The target was a type II toxin-antitoxin system VapC family toxin from bacteria, possibly just one domain of it.

Target sequence: MRLLFDTHLLLWFTAGDARFTAQAREMLGDVRNEPLFSSISIWEIGIKQAAGRPDFRWDAKEVETTLRRAGWGELPFNALHAQHAAALPLYHRDPFDRALIGQAISETVTLLTVDTTLTRYPGPILLVYP

Starting nanobody, numbered sequentially along the chain rather than by an antibody scheme: QVQLQESGGGLVQAGGSLRLSCAASAAINDFTVLGWYRQAPGKERAAAAAAISADETYAADSVKGRFTISRDNAKNTVYLQMNSLKPEDTAVYYCAAVDLLRVKDKYWGQGTQVTVSS

All structures and binding changes here were computed, and none was confirmed by measurement.

The first candidate carried L101F in CDR3, and its predicted grip on the target neither tightened nor loosened appreciably. The leucine had only grazed the target's R69 and A70, whereas the phenylalanine lay against the target's F13. An aromatic pairing is reasonable chemistry, but this one brought no clear net benefit, so the starting design remained the reference, meaning the best design so far.

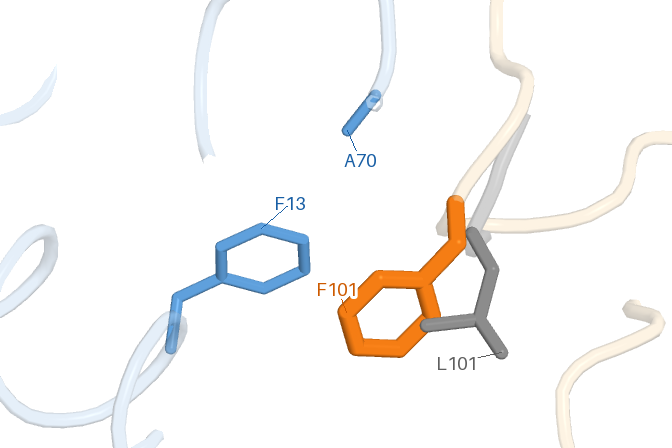
L101F is shown with target residues F13 and A70, with the old side chain in gray, the new one in orange and the target's residues in blue. Each close-up shows one of several predicted models, with close polar atoms joined by dashes; the text counts only contacts that most of the models share.

With A97K, also in CDR3, the binder was predicted to bind far more weakly than the reference. The alanine had made only glancing contact with the target's V31, and with lysine there the complex could not be modelled reliably. A long, charged side chain may not have fitted at the base of the loop, although there were no new contacts to check that against. Alanine stayed.

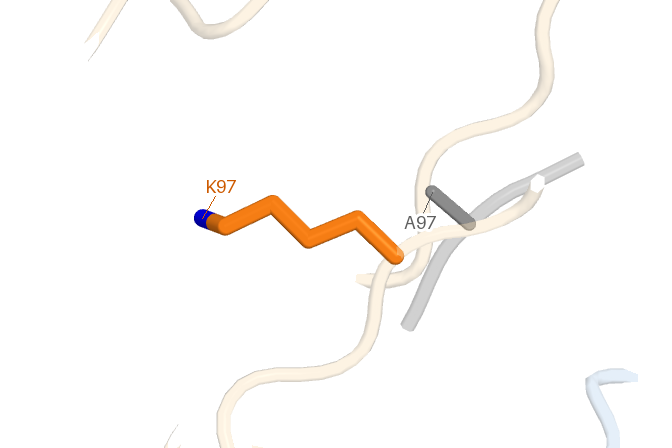
This close-up shows A97K, with no target residue near enough to be drawn.

Made together, F31S in CDR1 and Y58F in CDR2 were predicted to help binding. The binder's position 31 had no lasting contact with the target as either residue. At 58, tyrosine had rested against the target's E26, and phenylalanine kept that contact while also reaching A22. Elsewhere, the binder's A46 gained a backbone hydrogen bond to the target's R32, and its I52 lost contact with the target's R25 and E26.

Dropping the hydroxyl may have let the ring sit more comfortably against the small, nonpolar A22 on the target's helix. Neither swap was tested alone, however, so the credit belonged to the pair. Both went into the new reference.

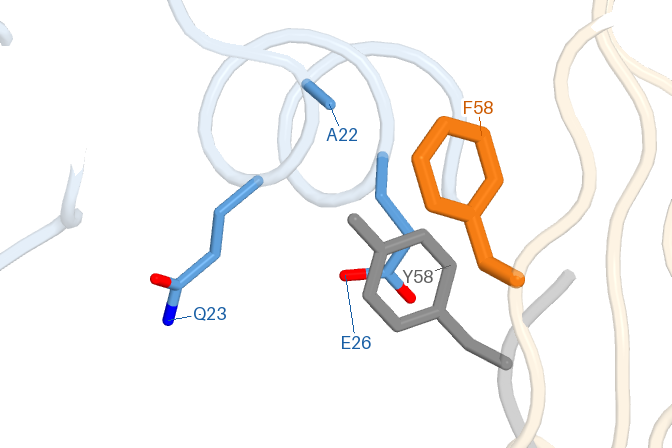
Y58F is shown alongside target residues A22, Q23 and E26.

The modelled grip of the K104R variant loosened sharply. This CDR3 lysine had lain against the target's G71, and the arginine version gave no dependable binding arrangement. Since the positive charge was preserved, shape was the likelier problem. Glycine lets a neighbour come very close to the backbone, and arginine's broad, flat end may have been awkward where a slender lysine fitted. The reference kept K104.

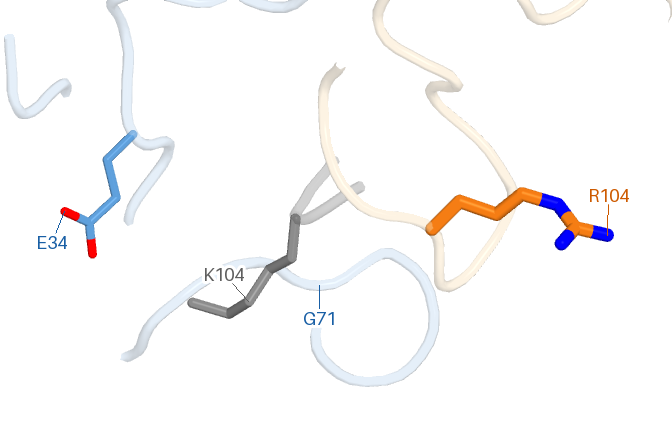
K104R is overlaid on the earlier design's pose, with target residues E34 and G71.

Next came D99N in CDR3, and this binder was predicted to bind more strongly than the reference. Neither aspartate nor asparagine touched the target consistently, so direct contacts did not explain the gain. The backbone hydrogen bond to the target's R32 did shift from the binder's A46 to its R45. Removing a negative charge while keeping nearly the same shape might have settled the loop, or eased repulsion from the target's acidic residues, but both were only possibilities. N99 was carried forward.

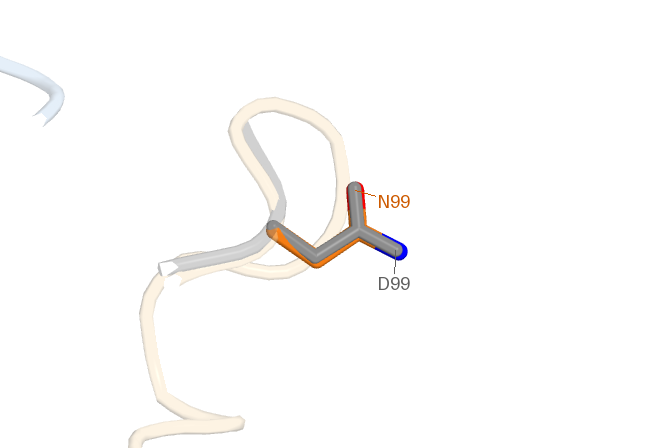
D99N appears on its own because no target residue lies close enough to draw.

For this binder, L100E in CDR3 was expected to hinder binding severely. The leucine had nestled against the target's L28, and with glutamate no trustworthy complex emerged. The swap probably both removed a hydrophobic contact and put a carboxylate where it would be costly to shield from water. It was not kept.

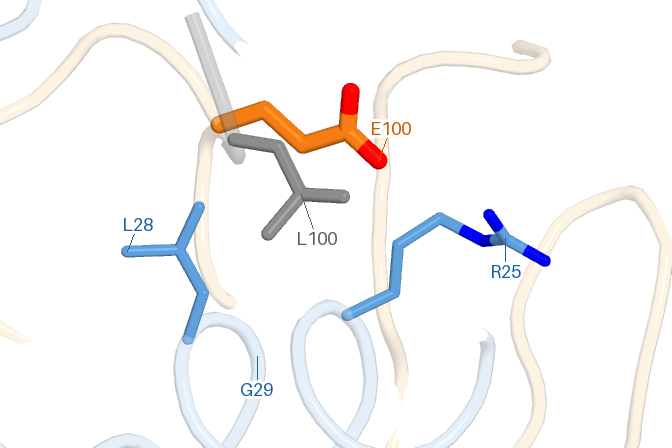
L100E is placed on the earlier design's pose, next to target residues R25, L28 and G29.

The predicted grip of the L100Q variant also loosened, though less drastically. Glutamine gave up the contact with the target's L28, instead touching G29 and hydrogen bonding to the backbone of R25. The bond to the target's R32 also moved from the binder's R45 back to A46. A neutral polar side chain was apparently easier to accommodate than a charged one, yet its new hydrogen bond did not seem to repay the loss of leucine against leucine. L100 stayed.

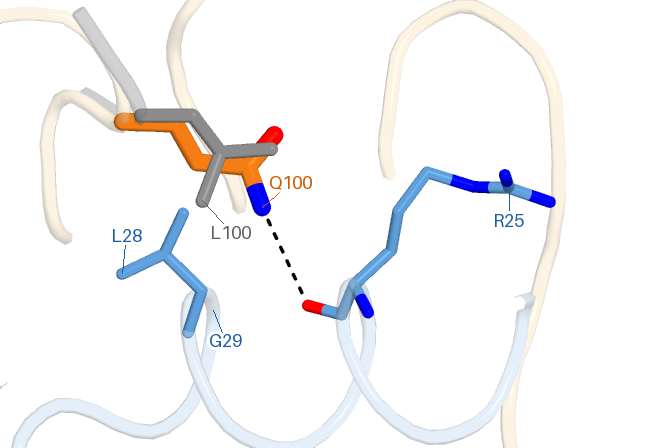
L100Q is shown with target residues R25, L28 and G29.

The A96Y candidate, altered at the start of CDR3, was computed to bind much more weakly than the reference. Both alanine and tyrosine contacted the target's V31. With tyrosine present, though, the binder's framework residue Y37 lost its hydrogen bond to the V31 backbone and formed one to the target's D30.

That valine was already surrounded by the binder's Y37, A96, V98, K106 and W108. A large ring in place of a methyl group plausibly crowded the pocket and disturbed how the target's loop sat in it. The swap was dropped.

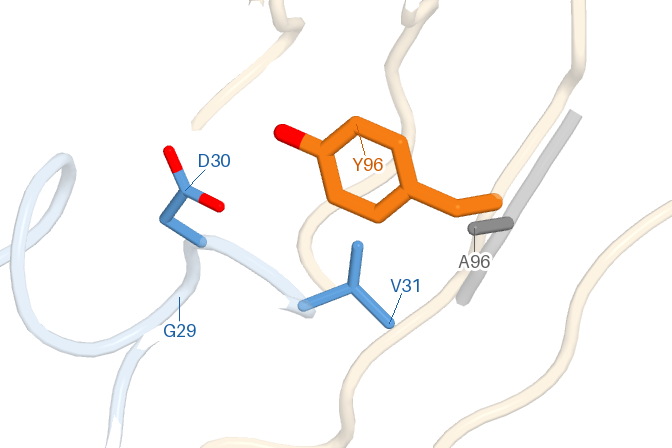
A96Y is shown beside target residues G29, D30 and V31.

Combining L100A and L101I was predicted to hinder binding badly. In the reference, L100 contacted the target's L28 while L101 just brushed R69 and A70, and the double variant could not be placed on the target with any certainty. Alanine was probably too short to replace the contact with L28, which would agree with the other losses at position 100. The isoleucine could have contributed too, and neither swap was retained.

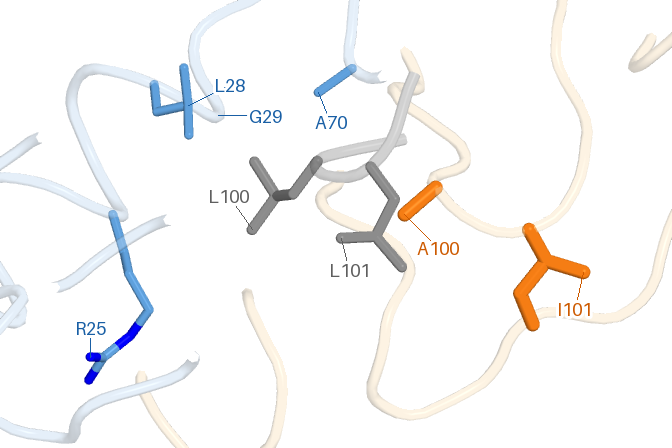
L100A and L101I are superimposed on the earlier design's pose, with target residues R25, L28, G29 and A70.

With A96L, the modelled grip loosened greatly. Alanine's contact with the target's V31 gave way to a complex too uncertain to interpret. Leucine would normally be a good partner for valine, so the result suggested, as tyrosine had, that the limit at this position was space. The reference kept A96.

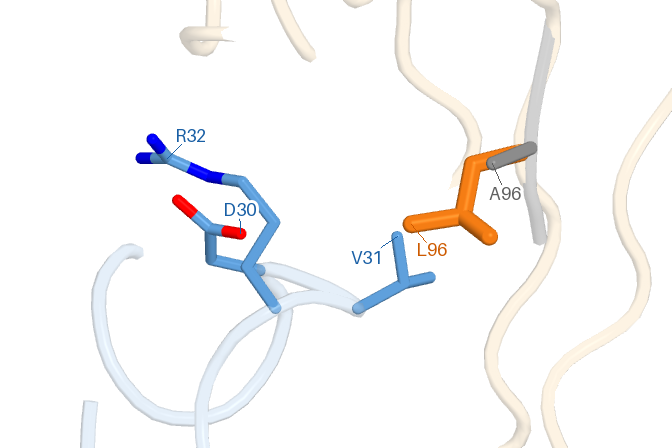
A96L is laid over the earlier design's pose, with target residues D30, V31 and R32.

The E56D binder, changed in CDR2, was predicted to bind more weakly than the reference. Glutamate had formed a salt bridge with the target's R25, and aspartate formed it too, so the contacts alone did not account for the decline. Being one methylene shorter, aspartate may have reached the arginine with poorer geometry or more strain. E56 stayed.

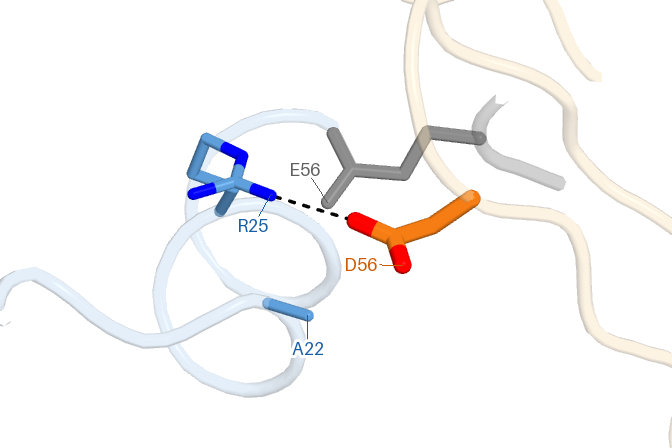
E56D is shown with target residues A22 and R25.

In CDR3, K106R was expected to hinder binding. Lysine had rested against the target's V31 and hydrogen bonded to the backbone of V31 and N33, and arginine did all the same things. The visible difference lay elsewhere, where the binder's A46 replaced R45 as the backbone partner of the target's R32. That shift was no clear explanation, since it had also occurred alongside other swaps. Lysine's compact tip may simply have suited the loop's backbone carbonyls better, and it was retained.

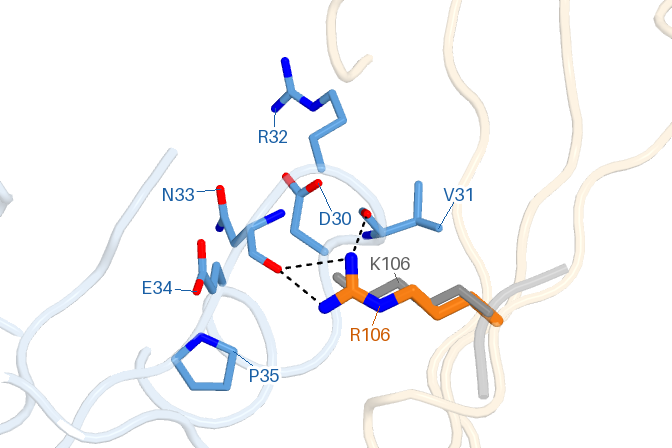
K106R is shown with target residues D30, V31, R32, N33, E34 and P35.

The computed grip of the F58D variant loosened. In CDR2, phenylalanine had covered the target's A22 and E26. Aspartate lost A22 and stayed against E26, bringing two negative charges close together. The binder's A50 picked up a contact with E26 as well, but repulsion and the loss of the ring's surface probably outweighed it. The reference kept F58.

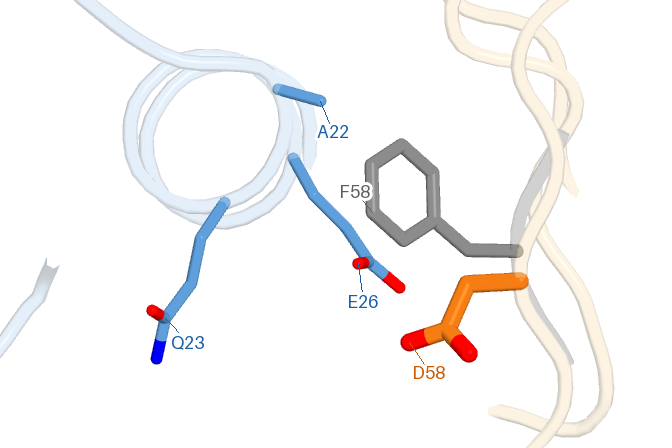
F58D is shown facing target residues A22, Q23 and E26.

Tested alone, L101A gave a binder predicted to bind more weakly than the reference. Like leucine, alanine only skimmed the target's R69 and A70. Farther away, the binder's E56 lost its salt bridge with the target's R25, while the binder's S53 and Y37 gained hydrogen bonds to the target's R25 and D30, respectively. Because phenylalanine had been tolerated here, bulk at 101 may have supported the loop or the overall seating, even with little direct contact. Leucine stayed.

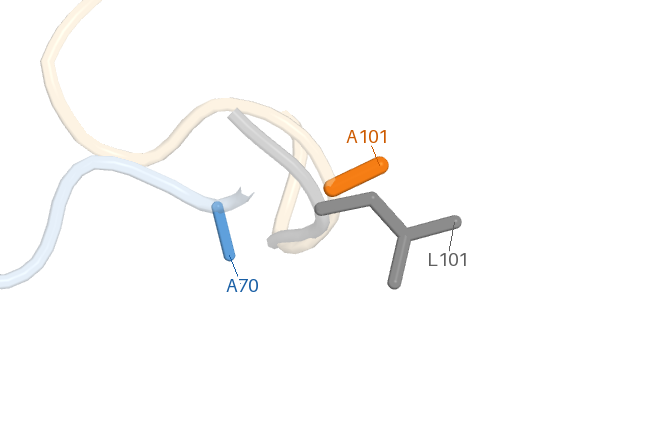
L101A is shown near target residue A70.

Together, E56W in CDR2 and V103I in CDR3 were predicted to hinder binding heavily. Tryptophan gave up the salt bridge with the target's R25, instead lying against A22 and E26 and hydrogen bonding to the A22 backbone. Isoleucine preserved valine's contacts with the target's L28, P35 and G71, along with the backbone-to-backbone hydrogen bond to A70. The binder's Y37 also lost its packing against the target's D30.

The missing salt bridge was a natural suspect, but an extra methyl group at 103 could have caused crowding without changing any partners. The two effects could not be separated, and both swaps were discarded.

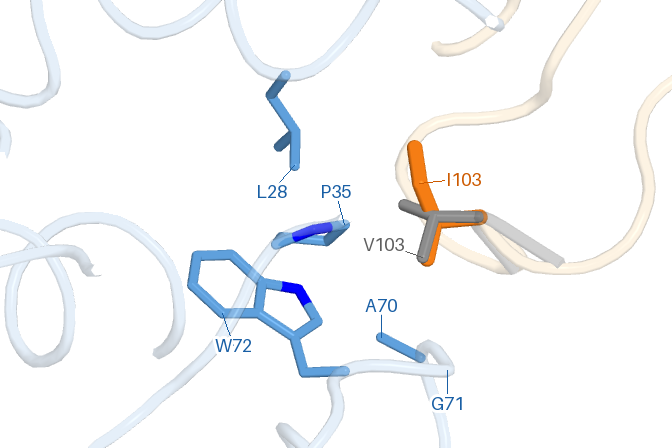
V103I is shown among target residues L28, P35, A70, G71 and W72.

With L100E and L101I combined, the predicted grip loosened dramatically. No credible complex was obtained to compare with the reference, where L100 met the target's L28 and L101 lightly touched R69 and A70. L100E had done similar damage alone, so the result said little about the isoleucine beyond its failure to rescue the glutamate. The reference was unchanged.

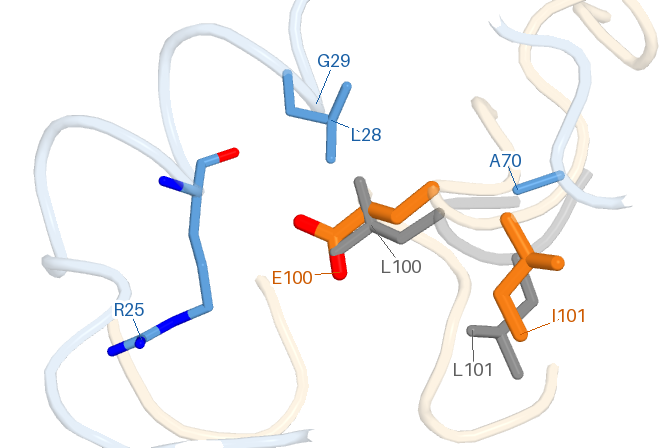
L100E and L101I are mapped onto the earlier design's pose, with target residues R25, L28, G29 and A70.

The V98S candidate, changed in CDR3, was predicted to bind more strongly than the reference. Valine had touched the target's G29 and V31. Serine let go of V31, stayed against G29 and added a hydrogen bond to the G29 backbone. In addition, the binder's Y37 gained a hydrogen bond to the target's D30, and its V103 reached the target's W72.

A small hydroxyl was well suited to the exposed backbone of a glycine, and the reduced bulk may have let the surrounding residues settle closer. This candidate became the reference.

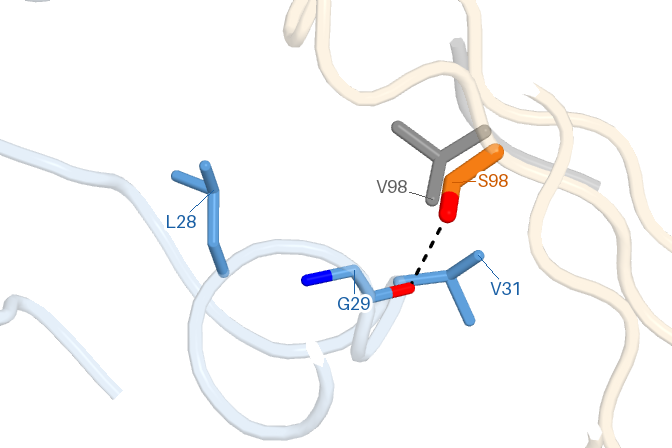
V98S is shown with target residues L28, G29 and V31.

The best design overall carried F31S, Y58F, V98S and D99N. It was predicted to bind far better than the starting nanobody, with a confidently modelled interface.

Final sequence: QVQLQESGGGLVQAGGSLRLSCAASAAINDSTVLGWYRQAPGKERAAAAAAISADETFAADSVKGRFTISRDNAKNTVYLQMNSLKPEDTAVYYCAASNLLRVKDKYWGQGTQVTVSS

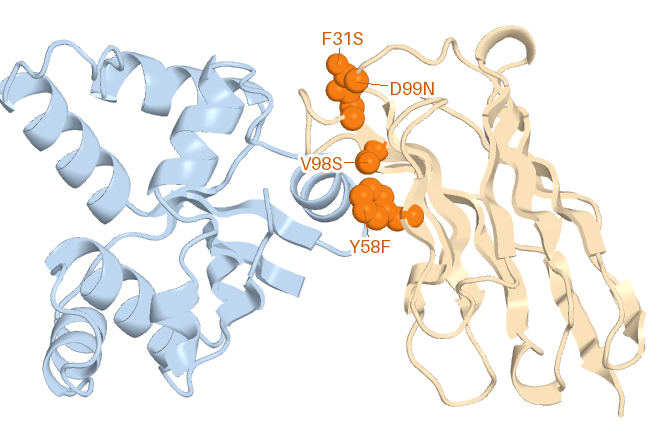
The whole final complex is shown with the target in pale blue, the binder in pale orange and the side chains that differ from the start as orange spheres.

Taken together, the predictions favored a close fit around the target's D30, V31 and R32 loop. The binder's framework residues Y37 and W108 lined that site, and R45 added a backbone hydrogen bond, although none of these was varied. Around the loop, the preferred side chains were a small alanine at binder position 96, a lysine at 106 to bond with the target's backbone, and a serine at 98 to do the same at the target's G29. Beside the target's L28 and G71, the models favored hydrophobic L100 and slender K104, with V103 supplying further packing and a backbone hydrogen bond.

Along the target's helix, the predictions favored glutamate at binder position 56 to pair with R25, and an aromatic ring at 58 over A22 and E26, with the binder's I52 alongside in the final model. Away from the main contacts, they preferred neutral asparagine to aspartate at 99 and a sizeable hydrophobic residue at 101. They argued against bulk at 96, lysine at 97, polar or charged residues at 100, and an acid at 58 facing the target's E26. Even the charge-preserving swaps at 56, 104 and 106 weakened predicted binding, so side-chain length and shape appeared to matter along with charge.